Editing a minibinder against an ALKBH2-like protein

The target is the DNA oxidative demethylase ALKBH2-like protein of Glycine subgen. Soja.

Target sequence: MILIINSANDDDNVYKALPGSSFNSLLLNRYNCGNDYVGWHSDDEKLYGRTPEIASLTFVLKKKPCKKSRDGSGEPASKRLKKGSHDADQHTFRLRHGSLMVMRGYTQRDWIHSVPKRAKAEATLINLTFRWVF

Starting binder sequence: QPLVPEDVVPAGENPDDDSPRFRPLRPGGVLELVRMRFTSDEPDEEMDRLLEEVLRASDAGDRDALRRAIRELLDETLRRGPIPRNVYRIR

This is the structural model for those sequences.
């Protein structure tokens, strides 16, 4: 679910942890045992600006375990996107409960990222993604 | 650019989350990440209640309740701190 957040209101408390940052959009993502995954991409769309700052706040809710099924049309996006040892170039960052991850600078221009299907899903992930939409 | 060991998922391990993976699209590009931590890995009843209300309001399509629930969640998160901030720059 996408929420339009008004920076004139005090609803955007994440910027209190990130002085100098501004966001006007919030995407609520729920990742469950279903076919929730995102293939290799970047968020370099024009409406996000030249150097998008994207803040991602993650929570884990263990009291709502998801029931798994992975037999859908999902596929790993890990194809030959670059020659050579692409596994050696891959960096994975754990989404921890109560953690904030901020992508800055030219990350969206120069890097791609994916969110793979979970091999074993035991808890619901709730993700708040903050962006500035021009 | 040191990676904090607990932030890196070992090869073959699945911590049962949707951990993002990053690959360079071009040589020499800089991956710039800032990480902060506001609470331990141990969920508790107060955080669970706040998260459950976010999900309830979202499922109900109640935008006003959802905004209130998210604000309360964020307020509690910020009250717990942050743990010191880490900046990663990878080429």
């Amino acid at each position: 679910m996408i929420l339009i957040i008004n920076s004139a209101n005090d609803d955007d408390n994440v910027y209190k942890a990130l002085p100098g940052s501004s966001f006007n959009s919030l995407l609520l993502n729920r990742y469950n045992c279903g076919n929730d995954y995102v293939g290799w991409h970047s968020d370099d769309e024009k409406l996000y600006g030249r150097t998008p700052e994207i803040a991602s706040l993650t929570f884990v809710l263990k009291k709502k375990p998801c029931k798994k099924s992975r037999d859908g049309s999902g596929e790993p996006a890990s194809k030959r996107l670059k020659k050579g040892s692409h596994d050696a170039d891959q960096h994975t960052f754990r989404l921890r409960h109560g953690s904030l991850m901020v992508m800055r600078g030219y990350t969206q221009r120069d890097w791609i990222h994916s969110v793979p299907k979970r091999a074993k899903a035991e808890a619901t992930l709730i993700n708040l993604t903050f962006r500035w939409v021009f | 650019q040191p990676l904090v060991p607990e932030d890196v998922v070992p090869a073959g391990e699945n911590p049962d989350d949707d951990s993002p993976r990053f690959r360079p699209l071009r040589p020499g590009g800089v991956l710039e990440l800032v990480r902060m931590r506001f609470t331990s890995d141990e969920p508790d009843e107060e955080m669970d209640r706040l998260l459950e209300e976010v999900l309830r309001a979202s499922d109900a399509g109640d935008r006003d309740a959802l905004r209130r629930a998210i604000r309360e969640l964020l307020d509690e998160t910020l009250r717990r701190g942050p743990i010191p901030r880490n900046v990663y720059r990878i080429r």

All structures and effects on binding here are computed predictions, not measurements.

Is the D7E, R71N, Y88W variant predicted to weaken or strengthen the binder's association with the target?

Result: Neither. Binder loop residue 7 loses its hold on target R94 and R96, helix residue 71 its salt bridge to target D10, and strand residue 88 its contact with target F93. These contacts appear dispensable. The starting design remains the parent sequence, the best so far, on which each variant is built.

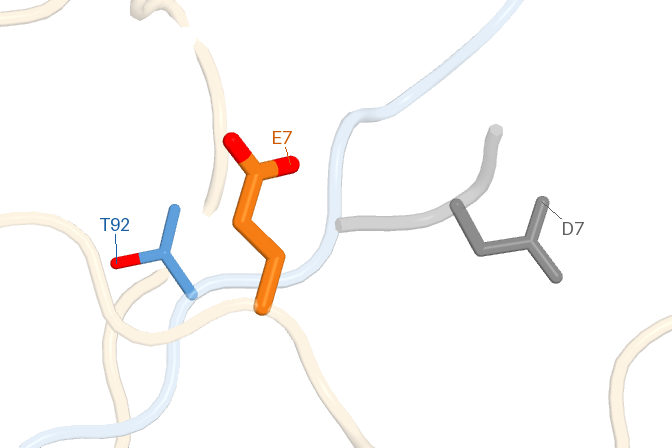
D7E near target T92, with the old binder laid onto the new pose; old side chains are gray, new ones orange and target residues blue. Here and below, any dashes link polar atoms that lie close in one sampled model; the text counts only contacts that most of the models share.

Should D16G, L51V and L55F leave the binder binding better or worse than the parent sequence?

Result: Worse, by prediction. In the binder's first helix, V51 still meets target F59, L61 and I126, and F55 adds L61, but loop residue 16 lets go of target K120. Altered helix packing or a floppier glycine loop could be responsible.

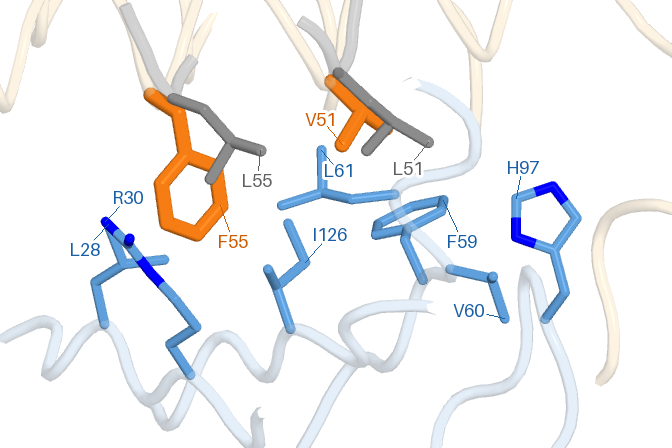
L55F and L51V with target R30, F59, L61 and I126.

Is the D16G, L51F, V54T variant expected to outperform the parent sequence at binding?

Result: No, it underperforms. Binder F51 adds target V60, but polar T54 loses target L28, which suits a nonpolar partner. This variant and the last share D16G and both replace L51, so the blame cannot be separated.

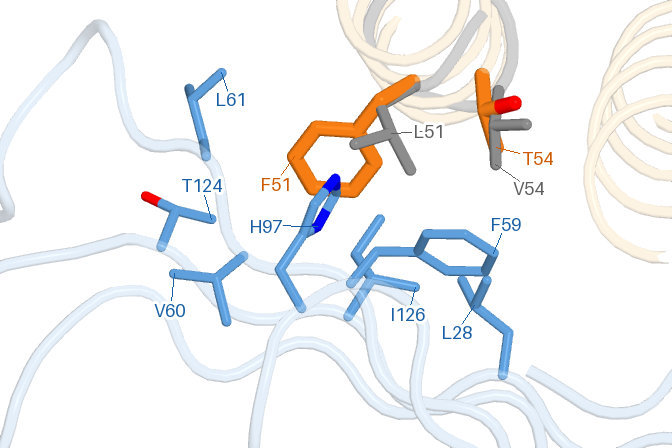
L51F and V54T with target L28, F59, V60 and L61.

Sort E32F, L33E, S40N into a predicted bin: stronger binder, weaker binder or no change.

Result: Weaker binder. On the binder's second strand, E32 paired with the backbone of target R104, and L33 lay against target F93, M101 and M103. Their replacements only graze the target, probably in part because glutamate's charge suits that greasy patch poorly. Binder loop residue 40 had little contact to lose.

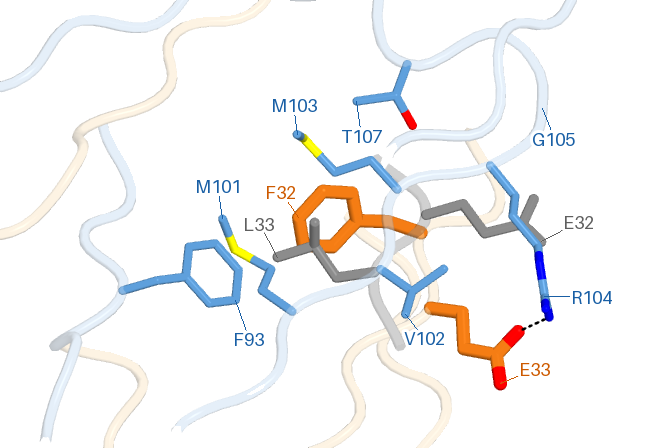
E32F and L33E with target F93, M101, M103 and R104.

Do P10A, R37M and L74K improve predicted binding?

Result: No, it gets worse. Binder residue 10 makes no lasting contact either way, and strand residue M37 stays against target R96. The likelier culprit is helix residue 74, where charged lysine gives up leucine's nonpolar contact with target F130.

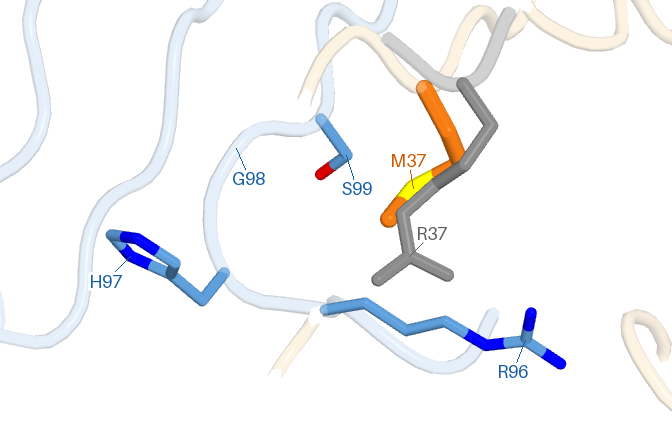
R37M with target R96, H97, G98 and S99.

True or false: the N14V, D18G, L78F variant is predicted to bind less tightly than the parent sequence.

Result: False; it binds more tightly in the model. The larger F78, on the binder's second helix, reaches target V14, A17 and L57. Binder G18 gives up a salt bridge to target R118, but nearby D16 gains contacts with target R118 and A119, suggesting that the loop resettles. Binder V14 has no steady contact. No edit can be credited alone, and all three enter the parent sequence.

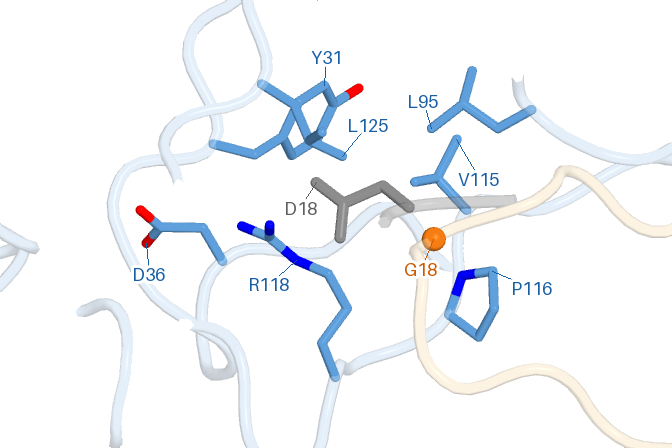
D18G with target L95, V115, P116, R118 and L125.

Does the V8I, M36Y, S58L variant weaken or strengthen the modelled association?

Result: It does neither. Binder helix residue 58 trades a hydrogen bond to target R30 for packing against target M1, L3, L28 and R30. Strand residue Y36 keeps its backbone pairing with target L100, while loop residue 8 leaves target F93. Gains and losses may cancel, and the parent sequence stays.

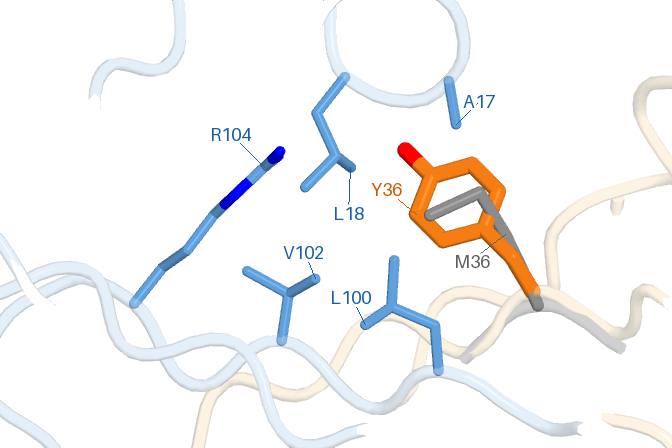
M36Y with target A17, L18, L100 and V102.

Is predicted binding better or worse with F22N, R26L and F38T?

Result: Worse, and the binder shifts position. F22, on its first strand, nestled among target F93, M101, M103, W111 and H113; small, polar asparagine holds none of them. In the binder's loops, L26 loses a salt bridge to target D110, and T38 loses target A17 and L100.

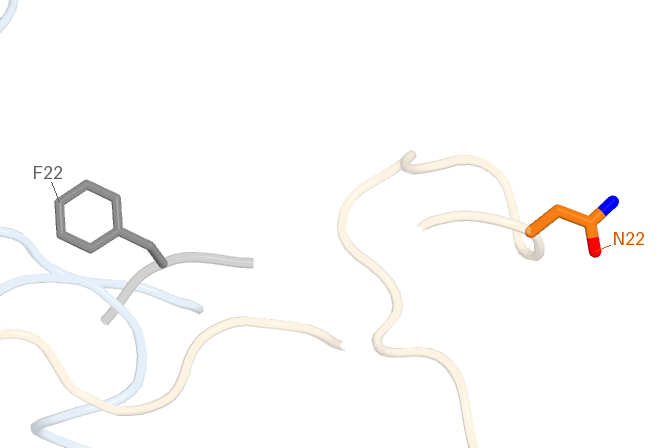
F22N, with the old binder laid onto the new pose and no target residue close enough to draw.

Does the P20L, F38M, F78Y variant beat the parent sequence in predicted binding?

Result: No, they perform alike, so the parent sequence stays. Binder L20 and M38 preserve backbone bonds to target F93 and G98, which may matter more than their exact side chains. Binder Y78 retains only target N13, so phenylalanine's wider reach there does not look essential.

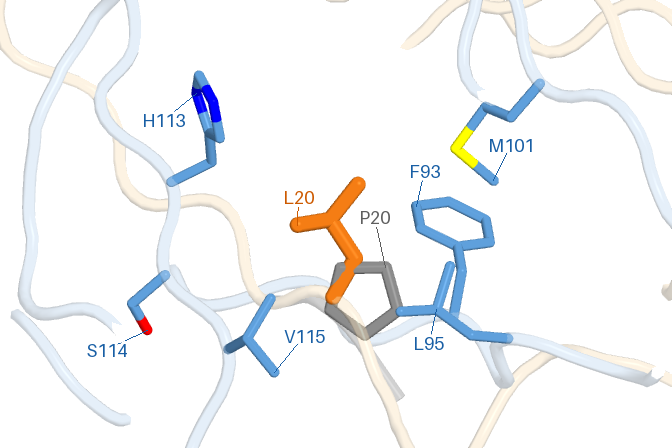
P20L with target F93, L95, M101 and H113.

Is E13S, L31F, T77V expected to give a stronger binder, a weaker binder or no change?

Result: A weaker binder. Binder loop residue 13 loses its salt bridge to target R94, and helix residue 77 loses target L57. F31 adds target M103, yet binder L25 and G29 lose contacts with target W111, so the bulkier ring may disturb its neighbors.

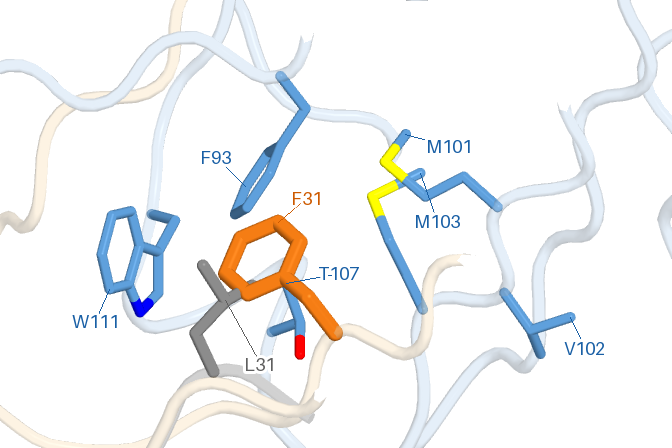
L31F with target F93, M103, T107 and W111, the old binder laid onto the new pose.

Do E6D and L25M raise predicted binding?

Result: No, it stays about the same, and neither edit is kept. In the binder's loops, the shorter D6 still bonds to target R96. Methionine, long and nonpolar, reproduces the contacts of L25 with target D110, W111 and I112.

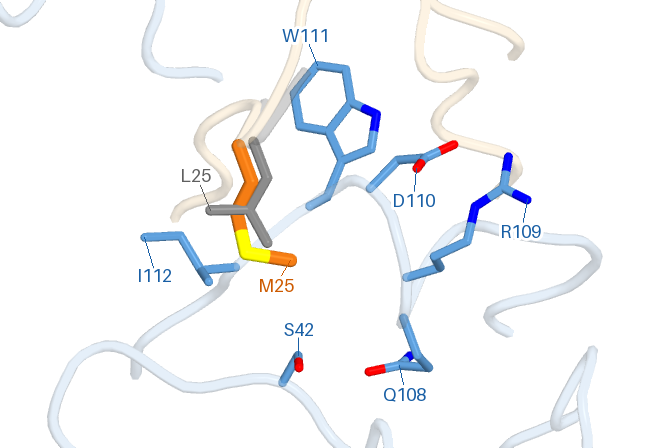
L25M with target D110, W111 and I112.

True or false: the D16E, I70M variant is expected to bind less tightly than the parent sequence.

Result: False; predicted binding is roughly equal. The longer binder E16 loses hydrogen bonds to the backbone of target A119 and K120, while helix residue M70 settles against target L3, L26, L28 and L128. The changes may offset each other, and neither is kept.

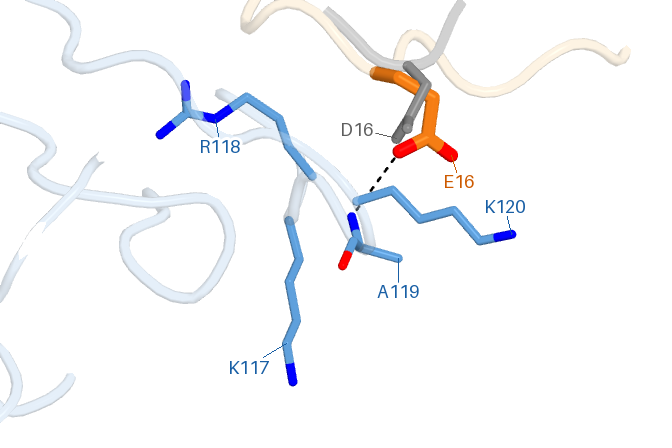
D16E with target R118, A119 and K120.

Should E13Y and S58Y weaken or strengthen the computed association?

Result: Neither, and the parent sequence stands. Binder Y58 lies against target L28 and R30 instead of hydrogen bonding to R30. Binder residue 13 again loses its salt bridge to target R94, so that loss alone probably does not explain the E13S variant's decline.

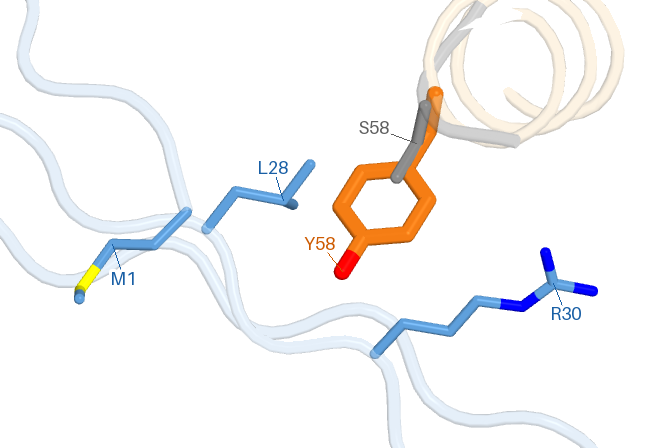
S58Y with target M1, L28 and R30.

Do D7E, F22M and L73G leave predicted binding better or worse?

Result: Worse. Binder M22 keeps its backbone pairing with target H91 but misses target M101 and M103, and glycine at helix position 73 loses target F59. Since D7E appeared earlier in a neutral variant, these nonpolar losses are the likelier cause.

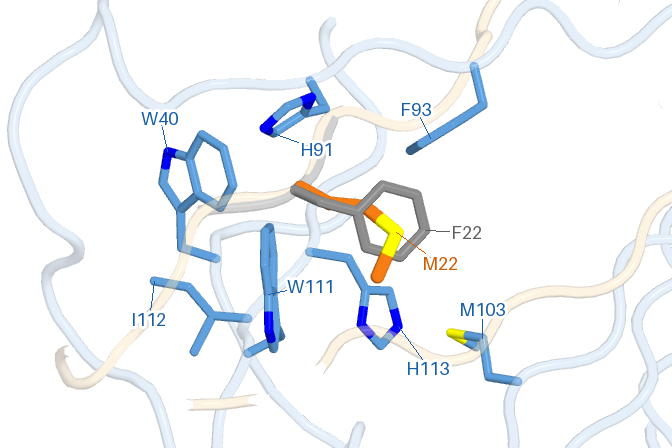
F22M with target H91, F93, M103 and W111.

Is the V34I, R37I variant predicted to outperform the parent sequence?

Result: Yes, it outperforms, and both edits are carried forward. On the binder's second strand, I34 makes the same contacts with target V102 and R104 as valine. I37 lies against target R96 without arginine's repelling charge, and isoleucine's branched shape suits strands. R37M also removed that charge in a variant that fared worse, though alongside L74K, so charge relief is plausible but unproven.

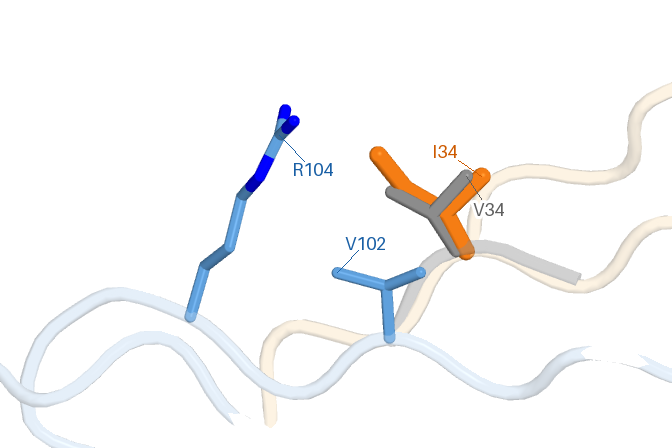
V34I with target V102 and R104.

Which predicted bin fits D17M, R21I, P24F: stronger binder, weaker binder or no change?

Result: Weaker binder. Binder strand residue 21 loses its hydrogen bonds to target S114. F24 takes up the very contacts that binder F22 made, suggesting that the strand has slipped out of register. New backbone bonds from loop residue M17 to target A119 and K120 apparently do not compensate.

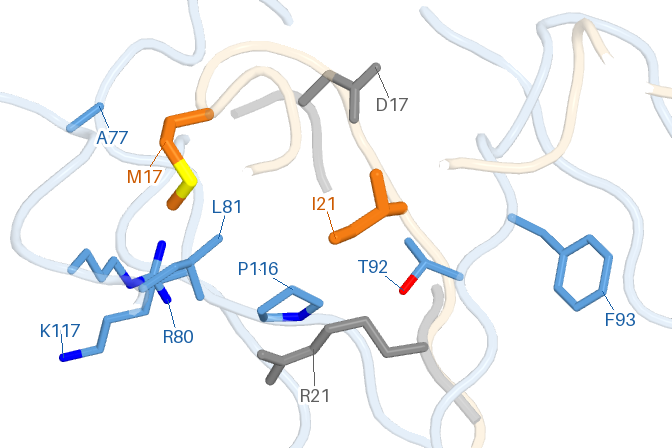
R21I and D17M with target T92, F93, P116 and K117, the old binder laid onto the new pose.

Are F22L, P43K and R63E expected to improve binding?

Result: No, the prediction is worse. Like methionine, leucine at binder position 22 falls short of target M101 and M103, suggesting that the pocket prefers a full aromatic ring. Binder K43 only brushes target K63, and helix residue E63 trades a hydrogen bond to target I2 for contact with L3.

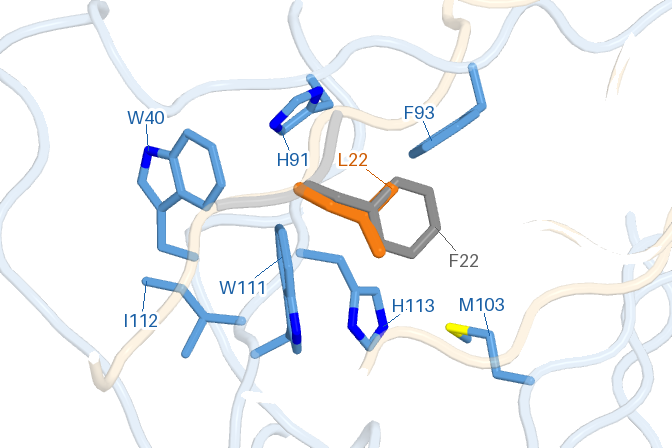
F22L with target F93, M103, W111 and H113.

True or false: the S19A, L25A variant is predicted to bind less tightly than the parent sequence.

Result: True, it binds less tightly in the model. Without a hydroxyl, binder loop residue 19 loses its hydrogen bond to the backbone of target L95. Binder A25 still touches target D110 and W111, but presumably covers less of them than leucine or methionine.

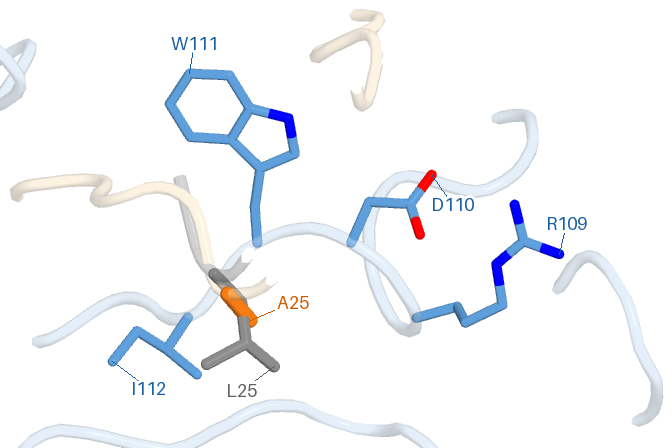
L25A with target D110, W111 and I112.

The best design overall carries N14V, D18G, V34I, R37I and L78F. It is predicted to bind better than the starting design, with a confidently modelled interface.

Final binder sequence: QPLVPEDVVPAGEVPDDGSPRFRPLRPGGVLELIRMIFTSDEPDEEMDRLLEEVLRASDAGDRDALRRAIRELLDETFRRGPIPRNVYRIR

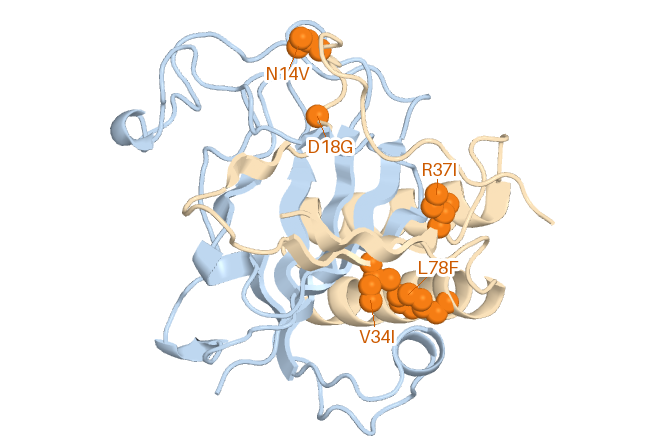
The final complex, target pale blue and binder pale orange, with side chains that differ from the start as orange spheres.

The predictions favor a binder whose first two strands pair with the target's backbone and cover the nonpolar patch at target F93, M101, M103 and W111. That suggests keeping phenylalanine at binder position 22, leucine at 31 and 33, R21 and P24 on the first strand, and leucine or methionine at 25. Isoleucine suits binder positions 34 and 37, the latter beside positively charged target R96.

On the binder's helices, the favored design keeps nonpolar L51, V54, L55, L73 and L74 against target L28, F59, L61, I126 and F130, with an aromatic residue at 78. Binder positions 13 and 58 appear more forgiving.

The predictions argue against putting charges on the nonpolar patches, shrinking well-packed side chains and adding bulk that displaces the paired strands. Because the edits came in groups, each single-position preference remains an inference.